Nanobody designs against a bacterial thioredoxin domain-containing protein

An aspartate on a short helical stretch is the landmark of this site on a bacterial thioredoxin domain-containing protein. The starting nanobody reaches it with both CDR1 and CDR2, close to a target tyrosine, phenylalanine and glutamate. All structures and effects described here come from computation and interface scoring, with nothing measured in an experiment.

Target sequence: MFEGFKEVTDKDFYKAVMMNPKPSVVVFTDPNNPANEQIKPILEKYQKLYGDKIDFFYMDVTKNTSFEDFGIFNFPAILYFRDTMELDRHDFIPTEEMVEQAIKRLLRMV

Starting nanobody sequence: QVQLQESGGGLVQPGGSLRLSCAASGTDLSRGLVGWYRQAPGKERELVASIMRKGVAYYAESVEGRFTISRDNVKNTLYLQMNSLKPEDTAMYYCRDYRGRSWGQGTQVTVSS

Predicted structure:
Amino acid sequence: MFEGFKEVTDKDFYKAVMMNPKPSVVVFTDPNNPANEQIKPILEKYQKLYGDKIDFFYMDVTKNTSFEDFGIFNFPAILYFRDTMELDRHDFIPTEEMVEQAIKRLLRMV
Amino acid sequence: QVQLQESGGGLVQPGGSLRLSCAASGTDLSRGLVGWYRQAPGKERELVASIMRKGVAYYAESVEGRFTISRDNVKNTLYLQMNSLKPEDTAMYYCRDYRGRSWGQGTQVTVSS
């Protein structure tokens, strides 16, 4: 789906994301959504740069319901988690600068 | 506009109990993950307890077995029942809705040794 991302499902989402001592980026999407191609290069770039400090996940919204806890209505959606809290989200196609700023906030660099 | 209002804090002796409330407006607490956080002087905020839309609750290890989170969907209110309180539970307590964008003013819990 996304290079270097781990899949999360309803069975493991809370443990993998919410109880994770590291910050996380989670993409919620239908794998067949053509809009995924617009975010893929940006997200894969940041996975390569920060994958040792941030865990990157995706969830297939056609097979899971955990995304409903976050009130997501548009896909793909990118949510940014630290300490059991959503810090940022992009439920639209973000620019690279928007993604970078959210990543810096996750790492307490801003 | 989301507003969260915490109440129910106070001064108690070790071993005592308190029940915190978080009244919400502008958001429906039944729609997603909500939780209680606390911040002691000089420390970062930390998760105390959370409850998912489907009702599954999770607790920080330090409070498990002593605290119970619950939600009243009719009153749109989140609760934290705190039993067997210890001095290390002294903190300002805050609730958060599923969007994670709003903090209330908090309610102070002080457990005197």
């Amino acid at each position: 789906m996304f290079e270097g991302f781990k899949e999360v499902t309803d069975k493991d989402f809370y443990k993998a994301v919410m109880m994770n001592p590291k910050p996380s980026v989670v993409v919620f999407t239908d794998p067949n959504n053509p809009a995924n191609e617009q975010i893929k290069p940006i997200l894969e770039k940041y996975q390569k740069l920060y994958g040792d400090k941030i865990d990157f996940f995706y969830m297939d919204v056609t097979k899971n319901t955990s995304f409903e806890d976050f009130g997501i209505f548009n896909f793909p959606a990118i949510l940014y988690f630290r300490d059991t809290m959503e810090l940022d989200r992009h439920d639209f196609i973000p620019t690279e600068e928007m993604v970078e700023q959210a990543i810096k906030r996750l790492l307490r660099m801003v | 506009q989301v507003q969260l209002q915490e109440s129910g804090g106070g001064l108690v002796q070790p071993g005592g109990s308190l029940r915190l409330s978080c009244a919400a407006s502008g958001t429906d607490l039944s729609r997603g993950l909500v939780g209680w956080y606390r911040q002691a002087p000089g420390k970062e905020r930390e998760l105390v307890a959370s409850i998912m839309r489907k009702g599954v609750a999770y607790y920080a290890e330090s409070v498990e077995g002593r605290f119970t989170i619950s939600r009243d969907n009719v009153k749109n209110t989140l609760y934290l029942q705190m039993n067997s309180l210890k001095p290390e539970d002294t903190a300002m307590y805050y609730c958060r809705d599923y969007r994670g964008r709003s903090w209330g003013q908090g309610t102070q819990v002080t457990v005197s040794s």

Residues are numbered sequentially along each chain, without an antibody numbering scheme. The aspartate is target Asp69, and its neighbours are Tyr14, Phe70 and Glu68. The binder's framework lies against target Thr84 and Met85. Each design is made from the best design so far and compared with it.

Design 1. With proline in place of Leu33 in CDR1, the binder is inferior by the score. Leu33 uses its backbone to hydrogen bond with target Asp69, whereas the proline variant has no reliably predicted pose. Proline lacks an amide hydrogen and restricts the backbone, so it probably cannot preserve that arrangement. The starting design stays.

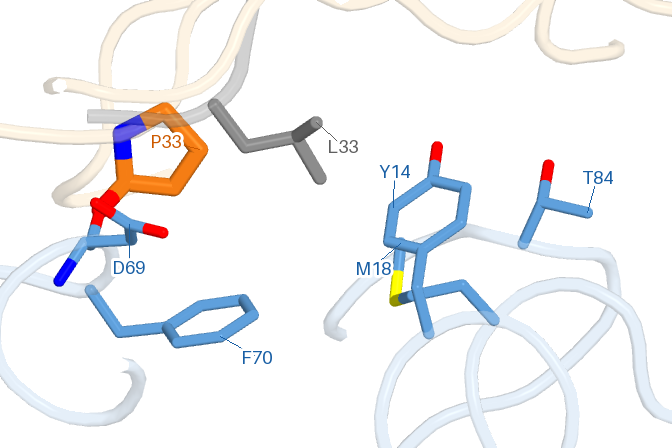
Proline in place of Leu33 near target Tyr14, Asp69 and Phe70, with the old side chain gray, the new one orange and the target's residues blue. Dashes in these pictures mark polar contacts in a single prediction; the text follows the consensus of the predictions, so the two can differ.

Design 2. Tryptophan in place of Tyr98 and tyrosine in place of Arg101, both in CDR3, give a design that is inferior by the score. Beforehand, binder Tyr98 rests against target Phe70, and binder Arg101 sits near the like charge of target Arg89. Afterwards the complex cannot be modelled with confidence. Either ring may fit poorly, but their effects cannot be separated, and neither is kept.

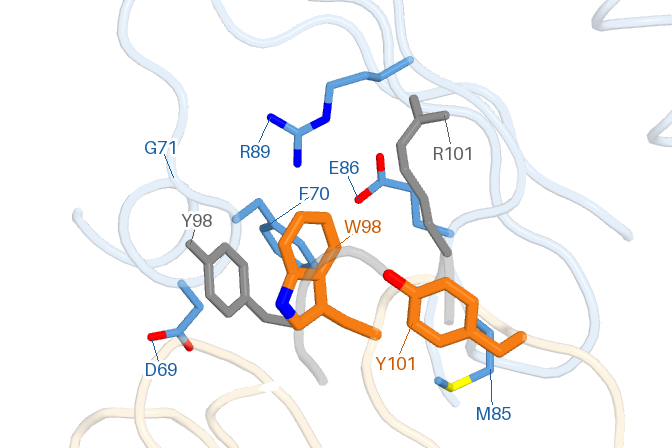
Tryptophan in place of Tyr98 and tyrosine in place of Arg101, with target Phe70, Met85, Glu86 and Arg89.

Design 3. Methionine in place of Leu33, together with phenylalanine in place of Tyr98, is far superior by the score. Binder Met33 keeps the backbone hydrogen bonds to target Asp69 and adds packing against Tyr14, Asp69 and Phe70. Binder Phe98 still lies on target Phe70, and binder Arg99 now meets target Phe70 and Gly71. The flexible, unbranched methionine plausibly fills the space between the target's rings better than leucine, though the gain belongs to the pair of replacements. This becomes the best design so far.

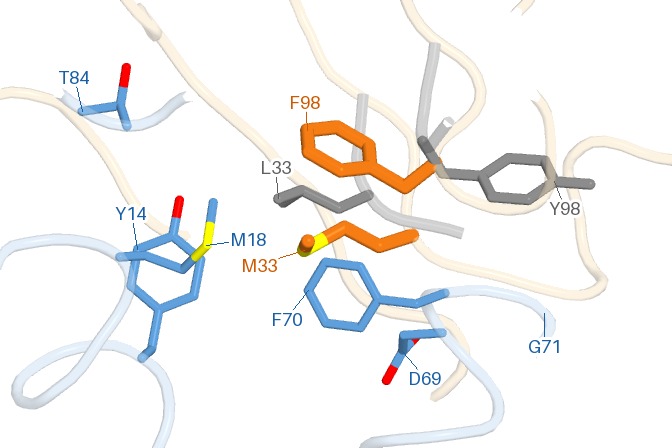
Methionine in place of Leu33 and phenylalanine in place of Tyr98, with target Tyr14, Met18, Asp69 and Phe70.

Design 4. Phenylalanine in place of Tyr58 in CDR2 leaves the score about level. Either ring lies against target Tyr14, which suggests that the binder's hydroxyl contributes little here. Design 3 remains the best design so far.

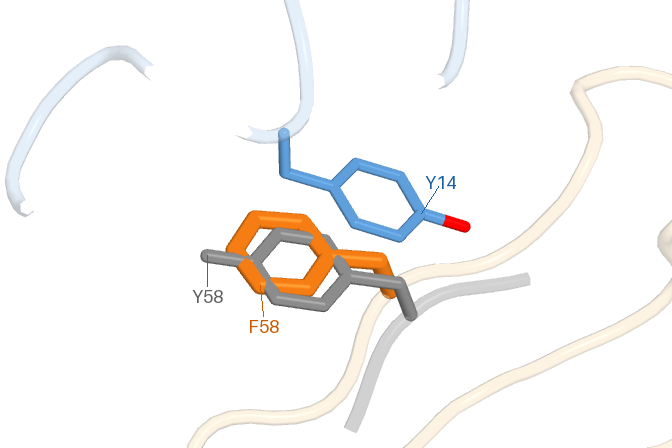
Phenylalanine in place of Tyr58, beside target Tyr14.

Design 5. This design has aspartate in place of Arg53 and tyrosine in place of Arg101, and by the score it is far inferior. In CDR2, Arg53 hydrogen bonds to target Thr65, packs and forms a salt bridge with Glu68, and bonds through its backbone to Asp69. The variant has no dependable pose. Aspartate would bring negative charge to an already acidic patch, a likely penalty, but the tyrosine near target Arg89 may also contribute. Both replacements are dropped.

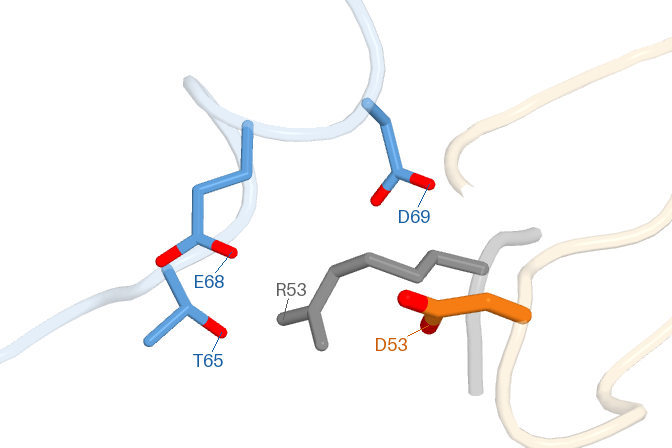
Aspartate in place of Arg53, laid onto the earlier design's pose, with target Thr65, Glu68 and Asp69.

Design 6. Tryptophan in place of Arg53 with proline in place of Phe98 is far inferior by the score. The prediction settles on no clear binding arrangement. Tryptophan cannot reproduce the salt bridge to target Glu68, while proline removes the ring that lies on target Phe70 and may distort CDR3. Either could account for the result, and neither is carried forward.

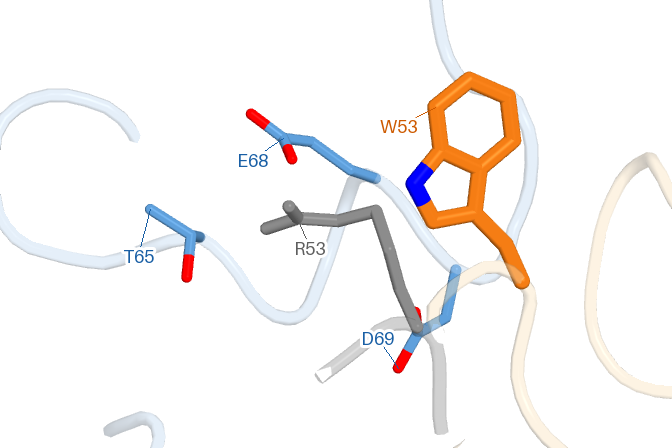
Tryptophan in place of Arg53, with target Thr65, Glu68 and Asp69.

Design 7. Glutamine in place of Gly32 in CDR1 makes the binder far inferior by the score. The glycine only grazes target Glu68 and Asp69, yet the pose becomes uncertain without it. There may be no room for a side chain, or the loop may need a backbone shape that glycine adopts most easily. Gly32 stays.

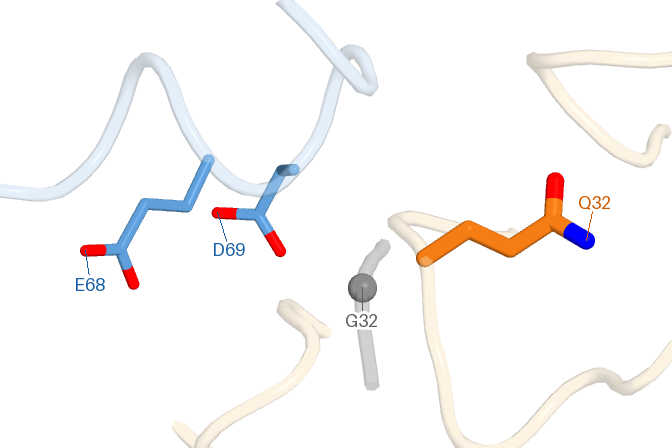
Glutamine in place of Gly32, beside target Glu68 and Asp69.

Design 8. By the score, valine in place of Tyr58 is far inferior. Valine touches target Met19 instead of Tyr14. The hydrogen bond from binder Ser50 to target Tyr14 also disappears, as does the packing of binder Arg99 on target Phe70. Since phenylalanine is tolerated here, the likely requirement is a ring that reaches target Tyr14, which a short, branched side chain cannot supply. Tyr58 is retained.

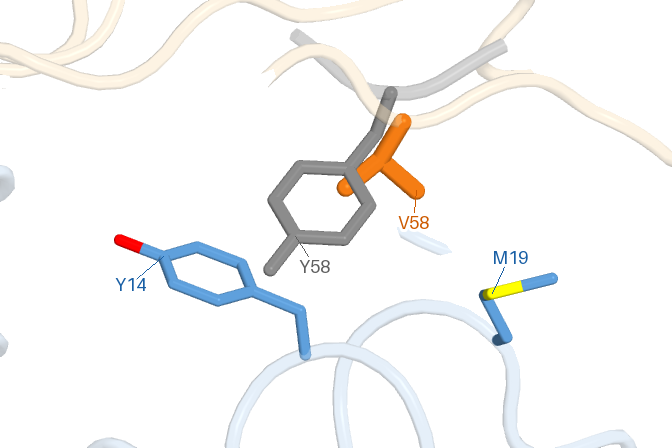
Valine in place of Tyr58, with target Tyr14 and Met19.

Design 9. Serine in place of Arg101 scores about the same as the best design so far. It removes the positive charge near target Arg89 and makes no lasting target contact of its own. The apparent repulsion therefore seems to cost little, perhaps because long, charged side chains can turn toward solvent. The replacement is not adopted.

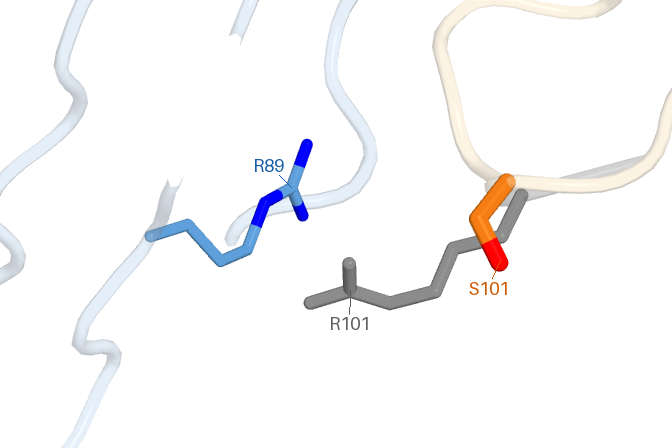
Serine in place of Arg101, near target Arg89.

Design 10. A binder with tyrosine in place of Gly32 is far inferior by the score. The glycine's light contact with target Glu68 and Asp69 gives way to a complex that cannot be placed reliably. As with glutamine, crowding or a changed loop shape could disturb the adjacent backbone bonds from binder Met33. Design 3 stands.

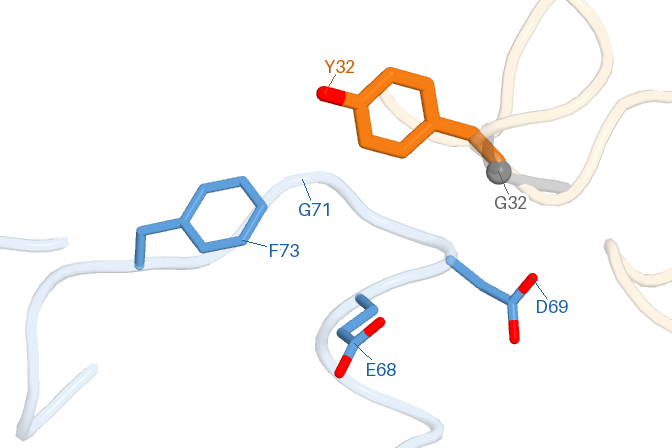
Tyrosine in place of Gly32, laid onto the earlier design's pose, with target Glu68, Asp69, Gly71 and Phe73.

Design 11. Phenylalanine in place of Gly32 and histidine in place of Lys54 together prove far inferior by the score. Before the change, Lys54 in CDR2 hydrogen bonds to target Thr65; after it, no trustworthy pose emerges. The earlier results at binder position 32 make the phenylalanine a likely cause, leaving the histidine's effect unknown. Neither is kept.

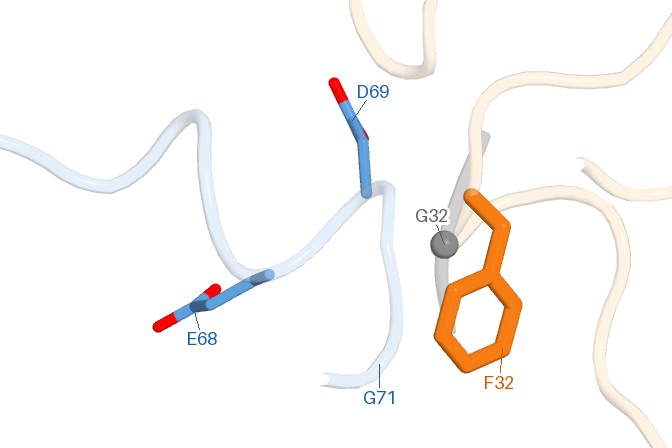
Phenylalanine in place of Gly32, with target Glu68, Asp69 and Gly71.

Design 12. With asparagine in place of Gly32 and glutamate in place of Tyr59, the design is far inferior by the score. Binder Tyr59 in CDR2 has no consistent target contact to lose, and the variant's pose is unresolved. Suspicion again falls on the loss of glycine beside target Glu68 and Asp69, although an indirect effect of the glutamate is possible. Both are discarded.

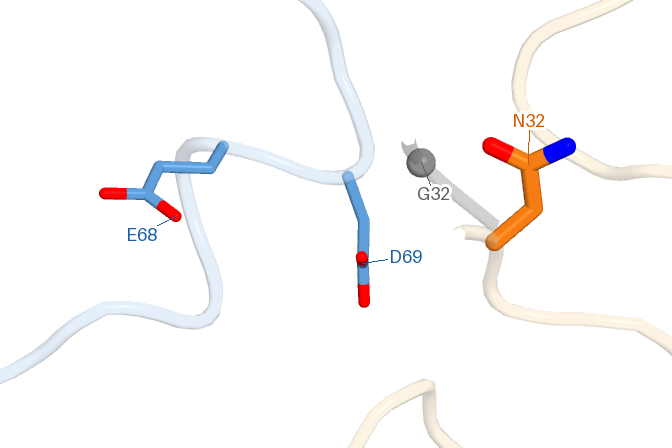
Asparagine in place of Gly32, next to target Glu68 and Asp69.

Design 13. Phenylalanine in place of Ser50 in CDR2 is roughly equal by the score. The serine's hydrogen bond to target Tyr14 is exchanged for packing on the same residue, and binder Tyr58 gains contact with target Met19. The added packing seems to offset the lost bond. Design 3 is still the best design so far.

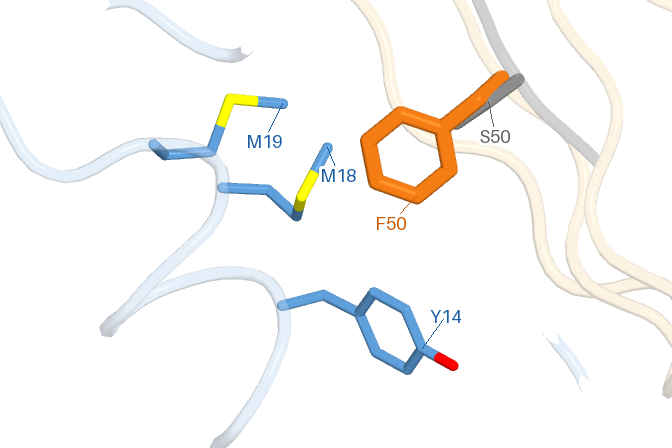
Phenylalanine in place of Ser50, with target Tyr14, Met18 and Met19.

Design 14. Lysine in place of Arg99 in CDR3 is superior by the score. The arginine lies against target Phe70 and Gly71; the lysine keeps the Phe70 contact and forms a backbone-to-backbone hydrogen bond with target Asp69. Binder Arg101 also gains packing on target Arg89. The slimmer side chain may let the loop settle more closely while retaining its positive charge. This is the new best design so far.

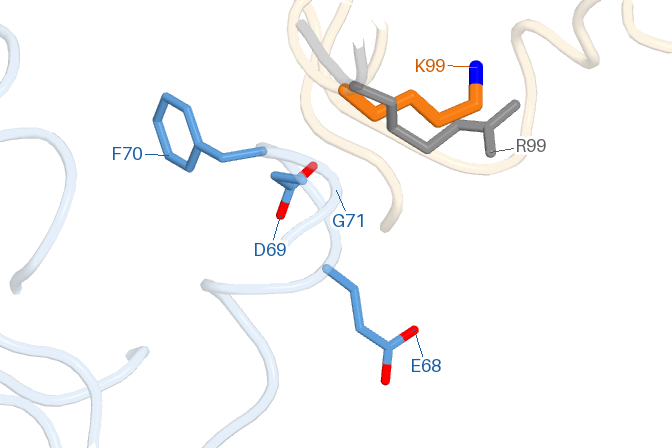
Lysine in place of Arg99, with target Glu68, Asp69, Phe70 and Gly71.

Design 15. Phenylalanine in place of Gly32, this time alone, is far inferior by the score. Where glycine skims target Glu68 and Asp69, the ring leaves the complex without a credible pose. This replacement is thus damaging even without the histidine of design 11, consistent with a need for glycine's small size or flexibility. Design 14 stays.

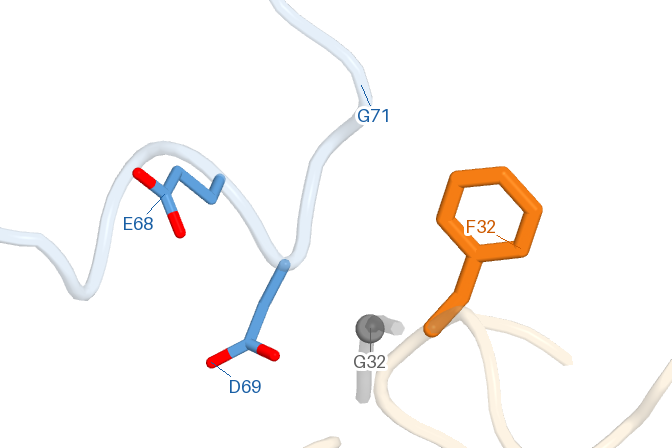
Phenylalanine in place of Gly32, near target Glu68, Asp69 and Gly71.

Design 16. Aspartate in place of Ser50 yields a design superior by the score. It keeps the hydrogen bond to target Tyr14 and also packs against that residue. A carboxylate is a good acceptor for a tyrosine hydroxyl, and combining both kinds of contact may explain why aspartate outdoes serine when phenylalanine does not.

The surrounding contacts shift too. Binder Tyr58 reaches target Lys15, binder Arg96 bonds to the backbone of target Thr84, and binder Tyr37 trades its own bond to that backbone for packing. Binder Glu44 loses both a salt bridge with target Arg108 and an unfavorable approach to target Asp83. This becomes the best design so far.

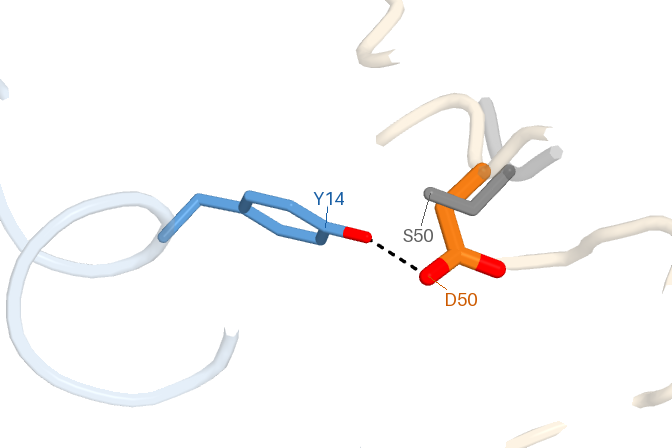
Aspartate in place of Ser50, beside target Tyr14.

Design 17. Asparagine in place of Gly32, paired with phenylalanine in place of Arg96, is far inferior by the score. No convincing pose is found. The phenylalanine side chain cannot donate a hydrogen bond to the backbone of target Thr84 as arginine can, but every design lacking binder Gly32 has also fared poorly, so the cost at position 96 is unknown. Neither replacement is kept.

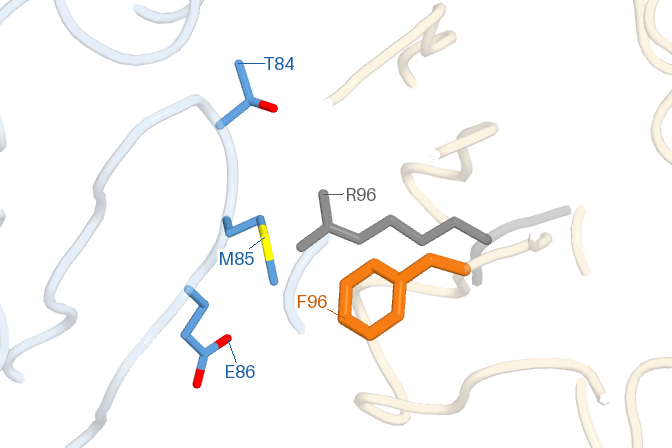
Phenylalanine in place of Arg96, with target Thr84, Met85 and Glu86.

Design 18. Phenylalanine in place of Tyr58, now on the background of design 16, makes no appreciable difference to the score. Both rings pack against target Tyr14, Lys15 and Met19, again suggesting that the hydroxyl is dispensable. Design 16 remains the best design so far.

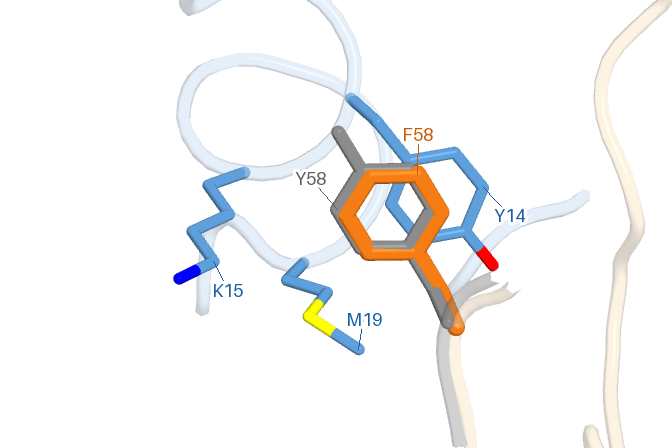
Phenylalanine in place of Tyr58, with target Tyr14, Lys15 and Met19.

Design 19. Phenylalanine in place of Tyr58 plus lysine in place of Phe98 comes out about even by the score. The ring at binder position 58 keeps its contacts. Binder Lys98 still packs on target Met18 but gives up Phe70, and it hydrogen bonds to the backbone of target Thr84. Binder Arg96 loses its bond to that backbone, binder Tyr37 swaps packing for hydrogen bonds to Thr84, and binder Glu44 regains its salt bridge with target Arg108.

Given design 18, the lysine also appears neutral, perhaps because the new polar contacts balance the lost packing. Neither replacement is adopted.

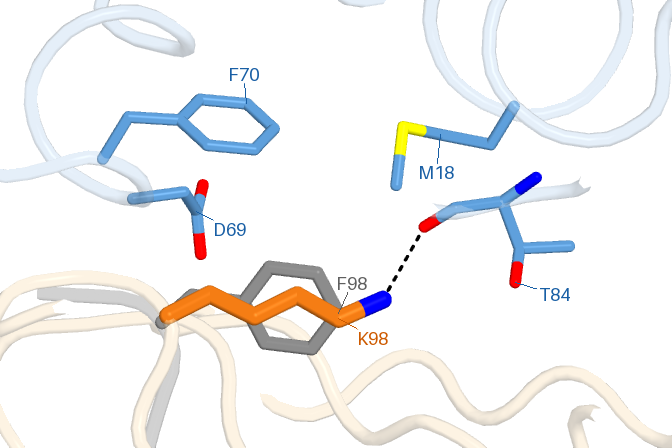
Lysine in place of Phe98, with target Met18, Asp69, Phe70 and Thr84.

The best design overall is design 16, which is far superior to the start by the score and has a confidently predicted interface. It carries methionine in place of Leu33, aspartate in place of Ser50, phenylalanine in place of Tyr98 and lysine in place of Arg99.

Final nanobody sequence: QVQLQESGGGLVQPGGSLRLSCAASGTDLSRGMVGWYRQAPGKERELVADIMRKGVAYYAESVEGRFTISRDNVKNTLYLQMNSLKPEDTAMYYCRDFKGRSWGQGTQVTVSS

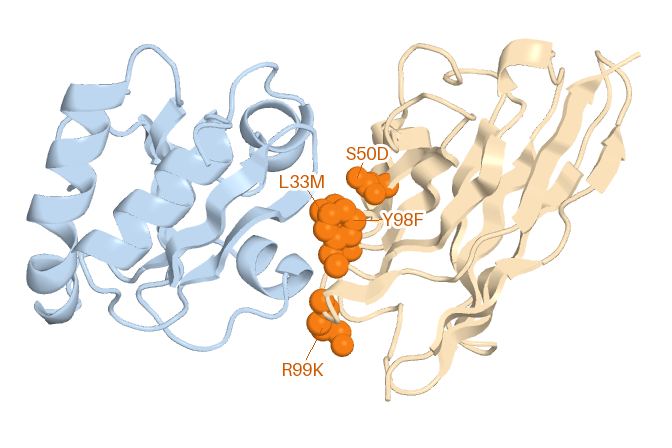
The whole final complex, with the target pale blue, the binder pale orange and the side chains that differ from the start as orange spheres.

The predictions favor a binder that holds target Asp69 through backbone hydrogen bonds and surrounds target Tyr14. That means glycine at binder position 32, followed by a flexible hydrophobic residue such as Met33, which reaches both of these target residues and Phe70. Around target Tyr14, they favor the packing of binder Met52, an aromatic ring at 58, and aspartate at 50 to hydrogen bond and pack at once.

Positive side chains appear to suit the acidic part of the site. In the final model, binder Arg53 pairs with target Glu68 and binder Lys54 with target Asp10, although neither was replaced alone. In CDR3, lysine is preferred to arginine at 99, where its final contact is with target Gly71. Position 98 accepts phenylalanine or lysine against target Met18, and 101 tolerates serine. Binder Tyr37, Arg45, Leu47, Arg96 and Trp103 cover target Thr84 and Met85.

The predictions argue against replacing binder Gly32, against proline at 33 and against shrinking the ring at 58 to valine. Less certainly, because those replacements came in pairs, they discourage giving up Arg53, placing tryptophan or proline at 98, or placing tyrosine at 101.